User: How can a small helical protein grip a surface that mixes aromatic rings and small nonpolar patches with polar and charged groups? The target is a ricin B lectin domain-containing protein from Tenacibaculum, and the binder has 87 residues.

Target: MGMSSSRRYGSPPIQTITMVTTSTESDWKVRHAGSVGAIKWHALGNTYERNMPEINLSSSAGRKKIIIESSKGLNGLYCLGNGLTTLDLTNNPSLVYLSCTDNFLNILDVSKNNRLLQINCKYNSNLTKIHVNQNQLDILNGVTPQPDDWSWIKDPSATYVLKQ

Starting binder: MSKKEEREAKKAKLKKLKDMKKDNNKELKWFVKLFEKIIKEDEKAGGDPDGPEFDNPKEGISDAKKQHKKDRKRLKRRIKKAEKELA

The two are predicted to dock like this:
Amino acid sequence: MGMSSSRRYGSPPIQTITMVTTSTESDWKVRHAGSVGAIKWHALGNTYERNMPEINLSSSAGRKKIIIESSKGLNGLYCLGNGLTTLDLTNNPSLVYLSCTDNFLNILDVSKNNRLLQINCKYNSNLTKIHVNQNQLDILNGVTPQPDDWSWIKDPSATYVLKQ
Amino acid sequence: MSKKEEREAKKAKLKKLKDMKKDNNKELKWFVKLFEKIIKEDEKAGGDPDGPEFDNPKEGISDAKKQHKKDRKRLKRRIKKAEKELA
């Protein structure tokens, strides 16, 4: 009974997205989150073994952390008007589609999201820098052609900045 | 706040609501198109769309359509209210 064979059939690394919100809604919920794998949500000591749960945030003031775990990663996340102050995407490389419109983000780093084709991050009035990688920047500057279905939308006050 | 400043703020709110409604329709179309492609690619790689996982990927598309429809209805009501406030 060799343990080495289980490593060949073992699960790929779990991907995560971490959000911080100041919302106090009792029925807090994203508009959409999509994956072809299993999804779990963690918030306020609770675990939700289903996608897109309603999460009661009314019992805790201040900043609350919400973590999404996905066995194959989220391919899409639509978190419009969710009171987000932080959206950490660096451990979810499978992401293709993101809408984080109407939040309170100061920074958005998509430099680890090489499959990302569509972004809408409008109405984040304090978002000034969107961190990207070199391949993404070359597309945005017209150095390389846009892939099909490419659409990256931001407030005019935000700038795409190469991540180190 | 002056009457002029208040009216300009109401106009800006209405413009934002209309833009968000337009984005809602566009973003749903993009998601459905891209996610149907991803599901087909996963099936070709041996994925099971009816497997024992907690979320069925096809149900994810149905849920997205339902949530976007709810949001569109809410935005329509907010737009109507904002238009009355400008009258």
């Amino acid at each position: 009974m060799g343990m080495s064979s289980s490593r060949r059939y073992g699960s790929p690394p779990i991907q995560t997205i971490t959000m911080v919100t100041t919302s106090t809604e009792s029925d807090w919920k994203v508009r959409h989150a999509g994956s072809v794998g299993a999804i779990k949500w963690h918030a306020l000591g609770n675990t939700y073994e289903r996608n897109m749960p309603e999460i009661n945030l009314s019992s805790s003031a201040g900043r609350k952390k919400i973590i999404i775990e996905s066995s194959k990663g989220l391919n899409g996340l639509y978190c419009l008007g969710n009171g987000l102050t932080t959206l950490d995407l660096t451990n979810n490389p499978s992401l293709v589609y993101l809408s984080c419109t109407d939040n309170f983000l100061n920074i958005l780093d998509v430099s680890k999201n090489n499959r990302l084709l569509q972004i809408n991050c409008k109405y984040n009035s304090n978002l000034t820098k969107i961190h990207v990688n070199q391949n993404q920047l070359d597309i945005l500057n017209g150095v390389t052609p846009q892939p099909d279905d490419w659409s990256w939308i931001k407030d005019p006050s935000a700038t795409y900045v190469l991540k180190q | 706040m002056s009457k002029k400043e208040e009216r300009e703020a109401k106009k800006a709110k209405l413009k934002k609501l209309k833009d968000m409604k337009k984005d809602n329709n566009k973003e749903l179309k993009w998601f459905v198109k891209l996610f149907e492609k991803i599901i087909k690619e996963d099936e070709k790689a041996g994925g099971d769309p009816d497997g024992p996982e907690f979320d069925n990927p096809k149900e994810g598309i149905s849920d997205a359509k339902k949530q976007h429809k709810k949001d569109r209805k809410r935005l329509k009501r907010r737009i109507k209210k904002a238009e009355k406030e400008l009258a």

Reply: It has to cover the nonpolar parts while offering partners to polar groups that lose their water. Every structure and outcome here is a computed prediction, with no experimental measurement behind it. The binder's first helix lies across the target's strands and loops, and its second helix meets the target around Arg31, His32 and Asn51. Each candidate is made from the best design so far and compared with it.

User: What happens with isoleucine in place of Glu27 and alanine in place of Leu34, both in the binder's first helix?

Reply: Predicted binding is far weaker, so neither is kept. Glu27 hydrogen-bonds to the target's Tyr78, Ser99 and Asn120, whereas isoleucine only rests against Tyr78, Tyr97 and Ser99. Alanine gives up leucine's contacts with the target's Gln118 and Asp149, and the binder shifts. Either mutation, or both, could be responsible.

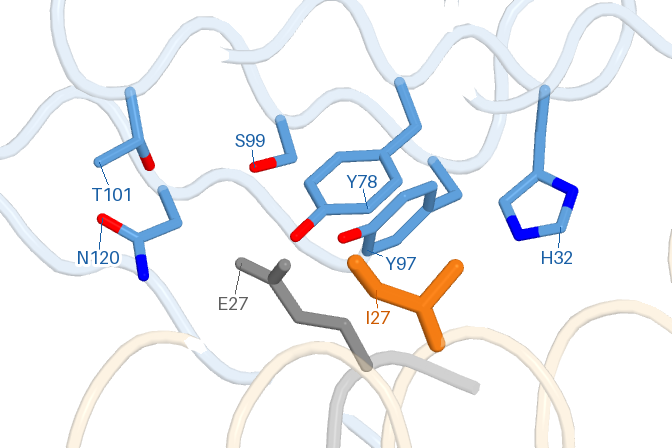
Isoleucine in place of Glu27 near the target's Tyr78, Ser99 and Asn120, with the old side chain gray, the new one orange and target residues blue. The close-ups each come from a single predicted structure, whose polar contacts are dashed; the text counts only contacts that most of the models share.

User: What about glycine in place of Ile38?

Reply: This candidate is predicted to bind worse and is dropped. Isoleucine lies against the target's Asn75 and Val96, while glycine only grazes Val36, and the binder's nearby Leu34 loses contacts too. Lost packing is a likely cause, though glycine may also loosen the first helix.

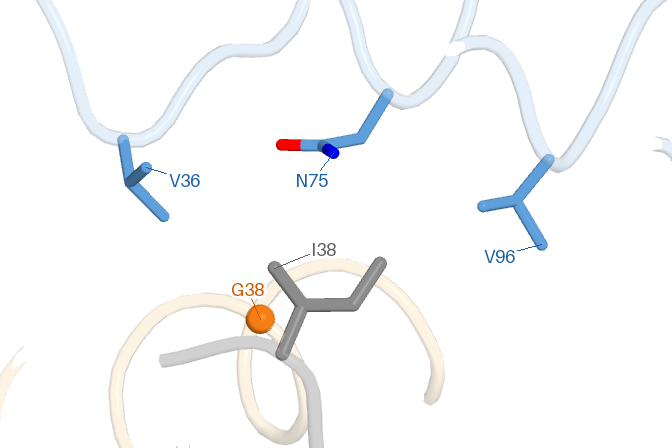
Glycine in place of Ile38, with the target's Val36, Asn75 and Val96.

User: And leucine in place of His68, in the second helix?

Reply: It is predicted to be tolerated, but without a gain it is not carried forward. Histidine touches the target's Tyr78 and leucine finds no lasting partner, which suggests that this contact contributes little.

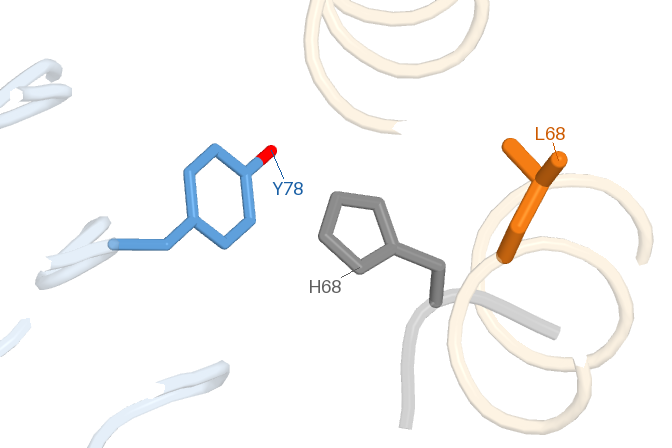
Leucine in place of His68, with the target's Tyr78.

User: How does methionine in place of Pro57 fare?

Reply: It scores level with the starting design, which stays. From the second helix, proline skims the target's Ser35 and Val36, and methionine settles more fully against Val36. The binder's Trp30 gains contacts while its Leu34 and Ile38 lose some, so the changes may cancel.

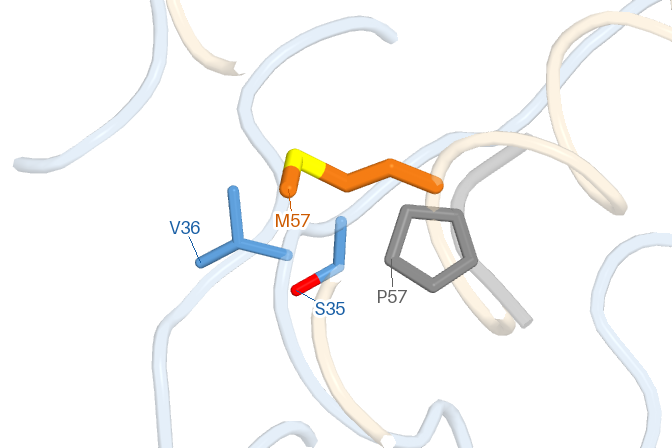
Methionine in place of Pro57, beside the target's Ser35 and Val36.

User: What about lysine in place of Arg7 together with lysine in place of Trp30?

Reply: Predicted binding is about the same, and the pair is set aside. Both sit in the first helix, where position 7 has no stable contact with the target either way. Tryptophan lies against the target's Gln118 and Ser151; lysine keeps the first contact and hydrogen-bonds to the serine, plausibly compensating for the missing ring.

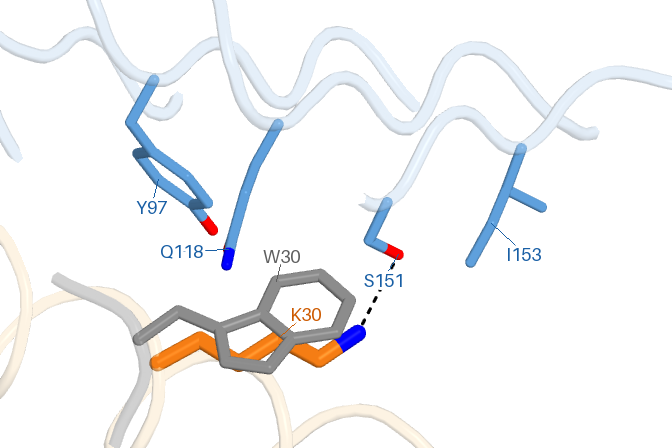
Lysine in place of Trp30, near the target's Gln118 and Ser151.

User: And leucine in place of Met20?

Reply: This mutation is predicted to improve binding and gives the best design so far. Methionine only brushes the target's Asp102 and Tyr123, whereas leucine sits against Tyr123. Its branched, less flexible side chain may fit the ring better. Elsewhere in the first helix, Lys16 gains contact with the target's Asp102, and Phe35 loses contact with the target's Asn75.

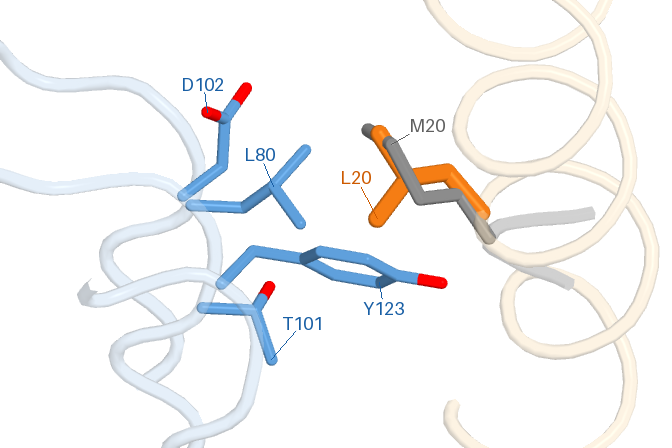
Leucine in place of Met20, with the target's Leu80, Asp102 and Tyr123.

User: What comes of alanine in place of Asn24 and alanine in place of Gly60?

Reply: The pair is predicted to bind better, and both join Leu20 in the best design so far. Position 24, in the first helix, trades a faint contact with the target's Arg31 for one with Tyr78. Position 60, in the second, now grazes the target's Ala33 and Gly34 as well as Asn51. The binder's Leu20 and Phe31 gain packing, while its Asp55 and His68 lose contacts. Alanine's preference for helices may help, but neither mutation can be credited alone.

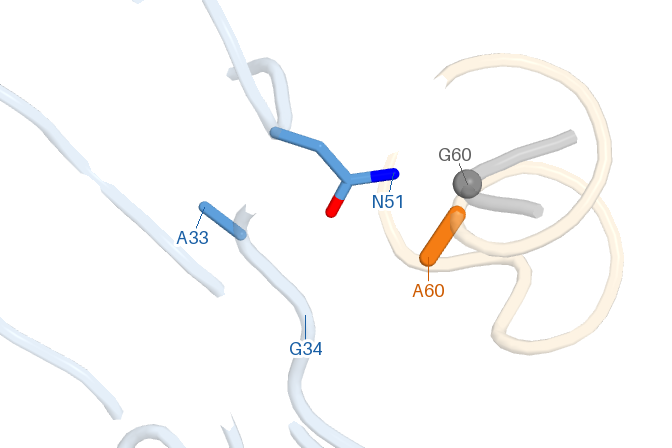
Alanine in place of Gly60, near the target's Ala33, Gly34 and Asn51.

User: What about asparagine in place of Asp23?

Reply: Predicted binding hardly changes, and Asp23 stays. This first-helix aspartate forms a hydrogen bond with the target's Asn120 and a salt bridge with Lys122, while asparagine scarcely reaches Asn120. Those bonds may only just repay the cost of taking water away from a charge.

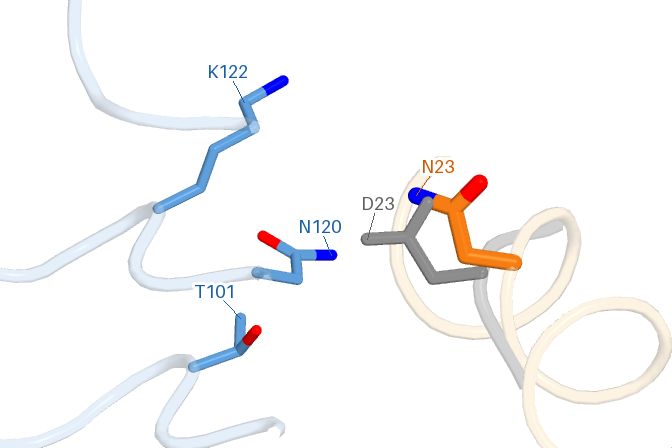
Asparagine in place of Asp23, with the target's Asn120 and Lys122.

User: And isoleucine in place of Asp19, one turn earlier?

Reply: It scores about even with the best design so far and is not adopted. Isoleucine still leans on the target's Tyr123 but loses aspartate's hydrogen bond to it and the salt bridge to Lys122. New contacts from the binder's Pro52 and Asn56 to the target's Val36 may offset this.

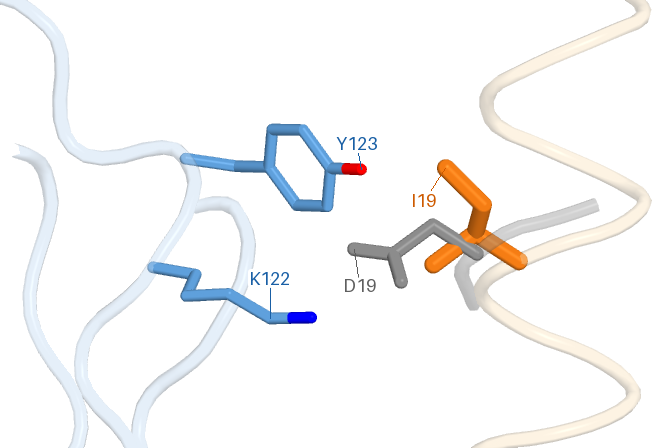
Isoleucine in place of Asp19, beside the target's Lys122 and Tyr123.

User: How about phenylalanine in place of Trp30?

Reply: The mutation is predicted to be tolerated, with no gain, so tryptophan remains. Both rings cover the target's Tyr97, Gln118 and Asp149. Tryptophan's additional hydrogen bond to Gln118 appears dispensable.

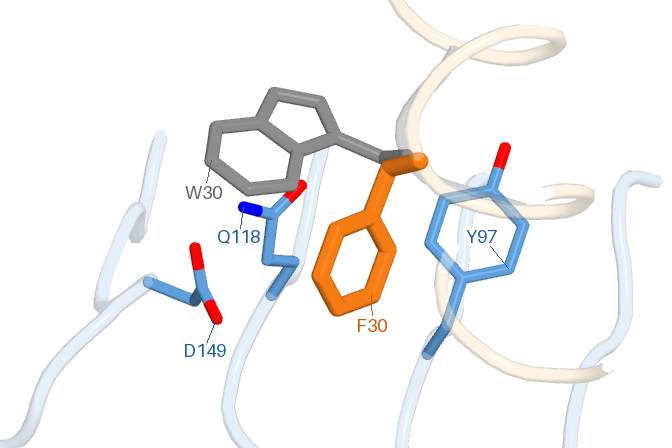
Phenylalanine in place of Trp30, with the target's Tyr97, Gln118 and Asp149.

User: What does glutamine in place of Leu20 do?

Reply: It leaves predicted binding much as it is, and leucine stays. Leucine contacts the target's Leu80 and Tyr123; glutamine keeps the Leu80 contact and hydrogen-bonds to Asp102. This mixed patch seems to accept either a nonpolar or a polar partner.

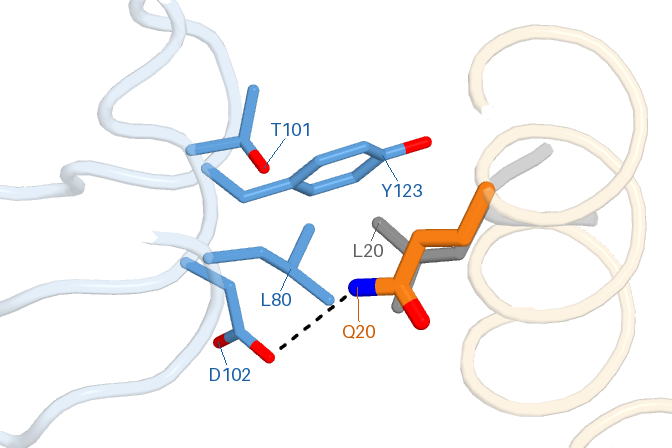
Glutamine in place of Leu20, near the target's Leu80, Asp102 and Tyr123.

User: And threonine in place of Phe35?

Reply: That is predicted to impair binding, so it is rejected. Phenylalanine extends from the first helix over the target's Gly34, Ser35 and Asn75, while threonine makes no lasting contact. A broad ring probably suits the exposed backbone around a glycine, which a short side chain cannot reach.

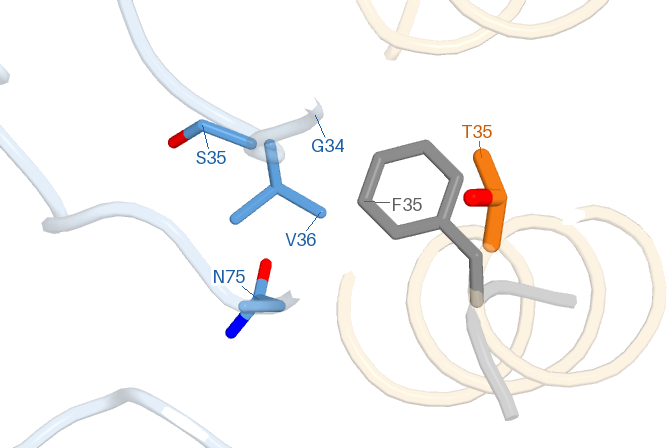
Threonine in place of Phe35, with the target's Gly34, Ser35 and Asn75.

User: What about phenylalanine in place of Asp42?

Reply: Predicted binding is stronger, making this the best design so far. Aspartate, in the first helix, touches the target's Val36 and forms a salt bridge with Lys72. Phenylalanine gives up the bridge but offers the valine a nonpolar face, probably a better match. The binder's Asn56 also gains contacts with the target's Val36 and Gly37, including a hydrogen bond to the valine's backbone.

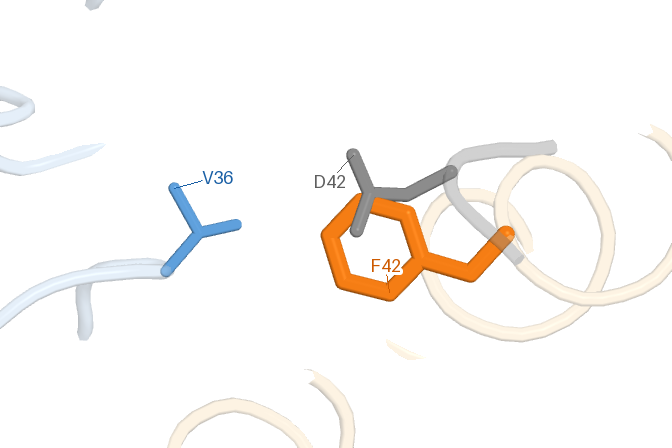
Phenylalanine in place of Asp42 beside the target's Val36, with the old binder laid onto the new pose.

User: What does lysine in place of Trp30 do by itself in this design?

Reply: It is predicted to be neutral and is not kept. Tryptophan spans the target's Tyr97, Gln118, Asp149 and Ser151. Lysine lies along the first two and hydrogen-bonds to Ser151, so a long chain with a polar tip can apparently stand in for the ring.

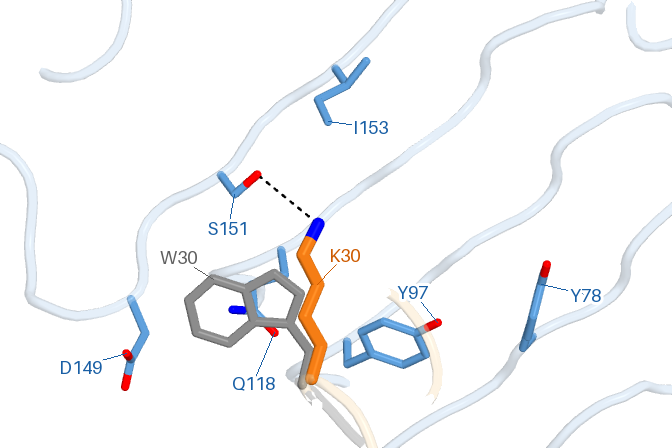
Lysine in place of Trp30, among the target's Tyr97, Gln118, Asp149 and Ser151.

User: And histidine in place of Glu59?

Reply: The candidate scores on a par with the best design so far, so Glu59 stays. Either side chain only skims the target's Asn51 from the second helix, which probably leaves little to gain or lose.

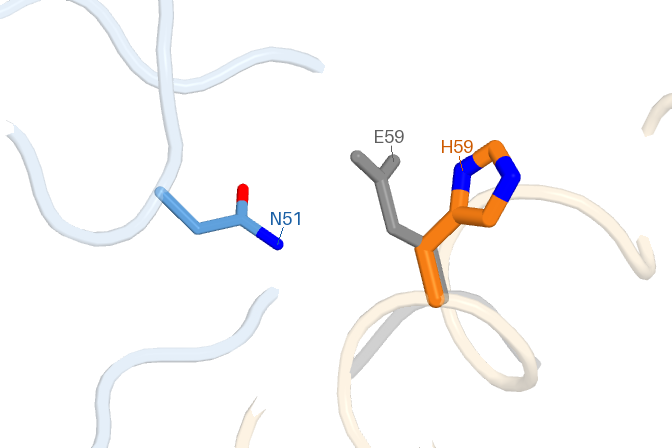
Histidine in place of Glu59, near the target's Asn51.

User: How does glutamate in place of Asn56 fare?

Reply: Predicted binding is similar, and asparagine is retained. Glutamate preserves this second-helix position's packing against the target's Val36 and Gly37 but loses the backbone hydrogen bond. That bond therefore seems unlikely to be the main source of the gain with Phe42 in the binder.

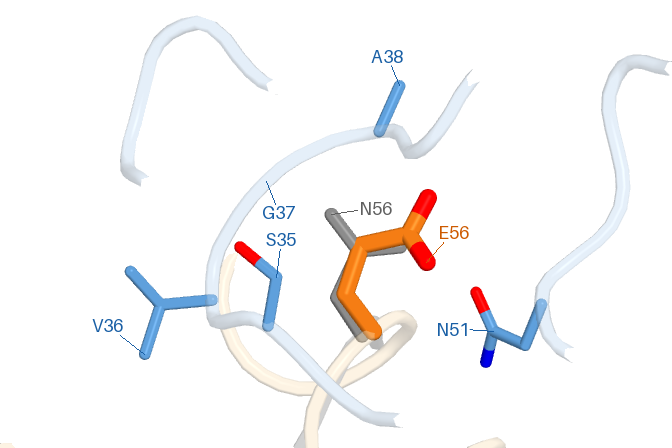
Glutamate in place of Asn56, with the target's Val36 and Gly37.

User: What about histidine in place of Phe31?

Reply: It is predicted to be severely damaging and is discarded. Phenylalanine, in the first helix, nestles against the target's His32, Ala33 and Gly76, and histidine keeps only the His32 contact. The binder's Ile38 and Phe42 lose contacts as well. A smaller, more polar ring may be costly to bury here and may seat the helix less well.

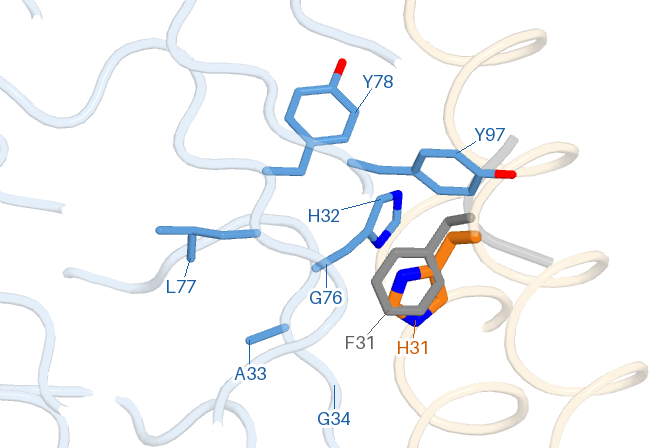
Histidine in place of Phe31, among the target's His32, Ala33, Gly76 and Tyr97.

User: And leucine in place of Lys26?

Reply: Predicted binding is essentially unchanged, so lysine stays. It just reaches the target's Ile153 from the first helix, and leucine makes no stable contact, so the added nonpolar surface apparently goes unused.

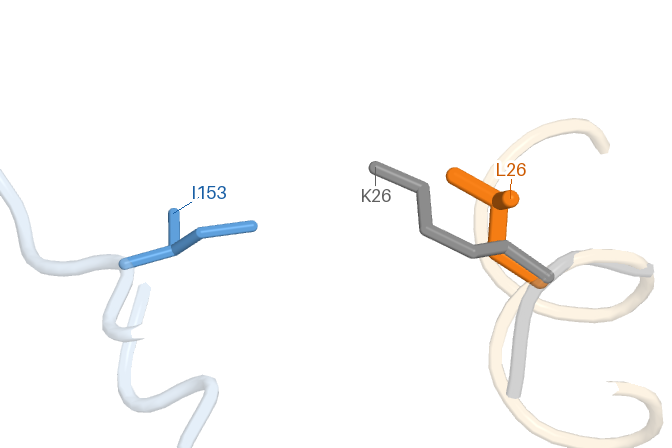
Leucine in place of Lys26, with the target's Ile153.

User: Which design is best overall?

Reply: The one with leucine in place of Met20, alanine in place of both Asn24 and Gly60, and phenylalanine in place of Asp42. It is predicted to bind far better than the start, and its interface is modelled with confidence.

Final binder: MSKKEEREAKKAKLKKLKDLKKDANKELKWFVKLFEKIIKEFEKAGGDPDGPEFDNPKEAISDAKKQHKKDRKRLKRRIKKAEKELA

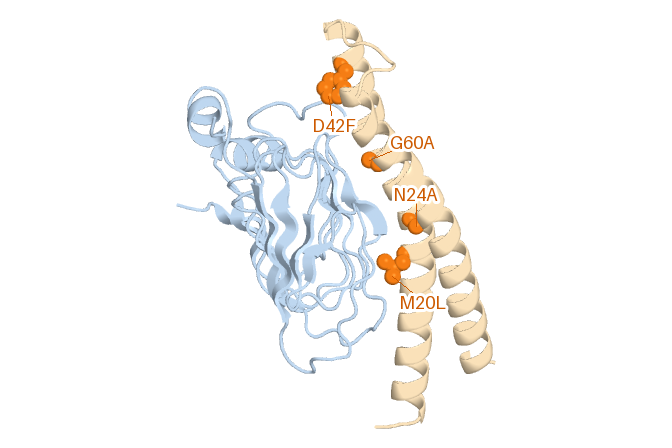
The whole final complex, with the target pale blue, the binder pale orange and side chains that differ from the start as orange spheres.

User: What does this target want from a binder?

Reply: The predictions favor a nonpolar ridge on the binder's first helix, made of Phe31, Phe35, Ile38 and Phe42, covering the target from His32 to Val36 and at Asn75 and Gly76. They also favor keeping the binder's hydrogen-bonding Glu27 together with Leu34, and placing alanines at 24 and 60, though each pair is judged only as a unit.

Binder position 20 does better with leucine than methionine and accepts glutamine, while position 30 takes tryptophan, phenylalanine or lysine. The salt bridges from positions 19 and 23 each appear expendable, and the mutations at 26, 56, 57, 59 and 68 make little difference. What the predictions disfavor is eroding the ridge with a polar ring at 31, a short side chain at 35 or glycine at 38, or removing the hydrogen bonds at 27 together with the bulk at 34.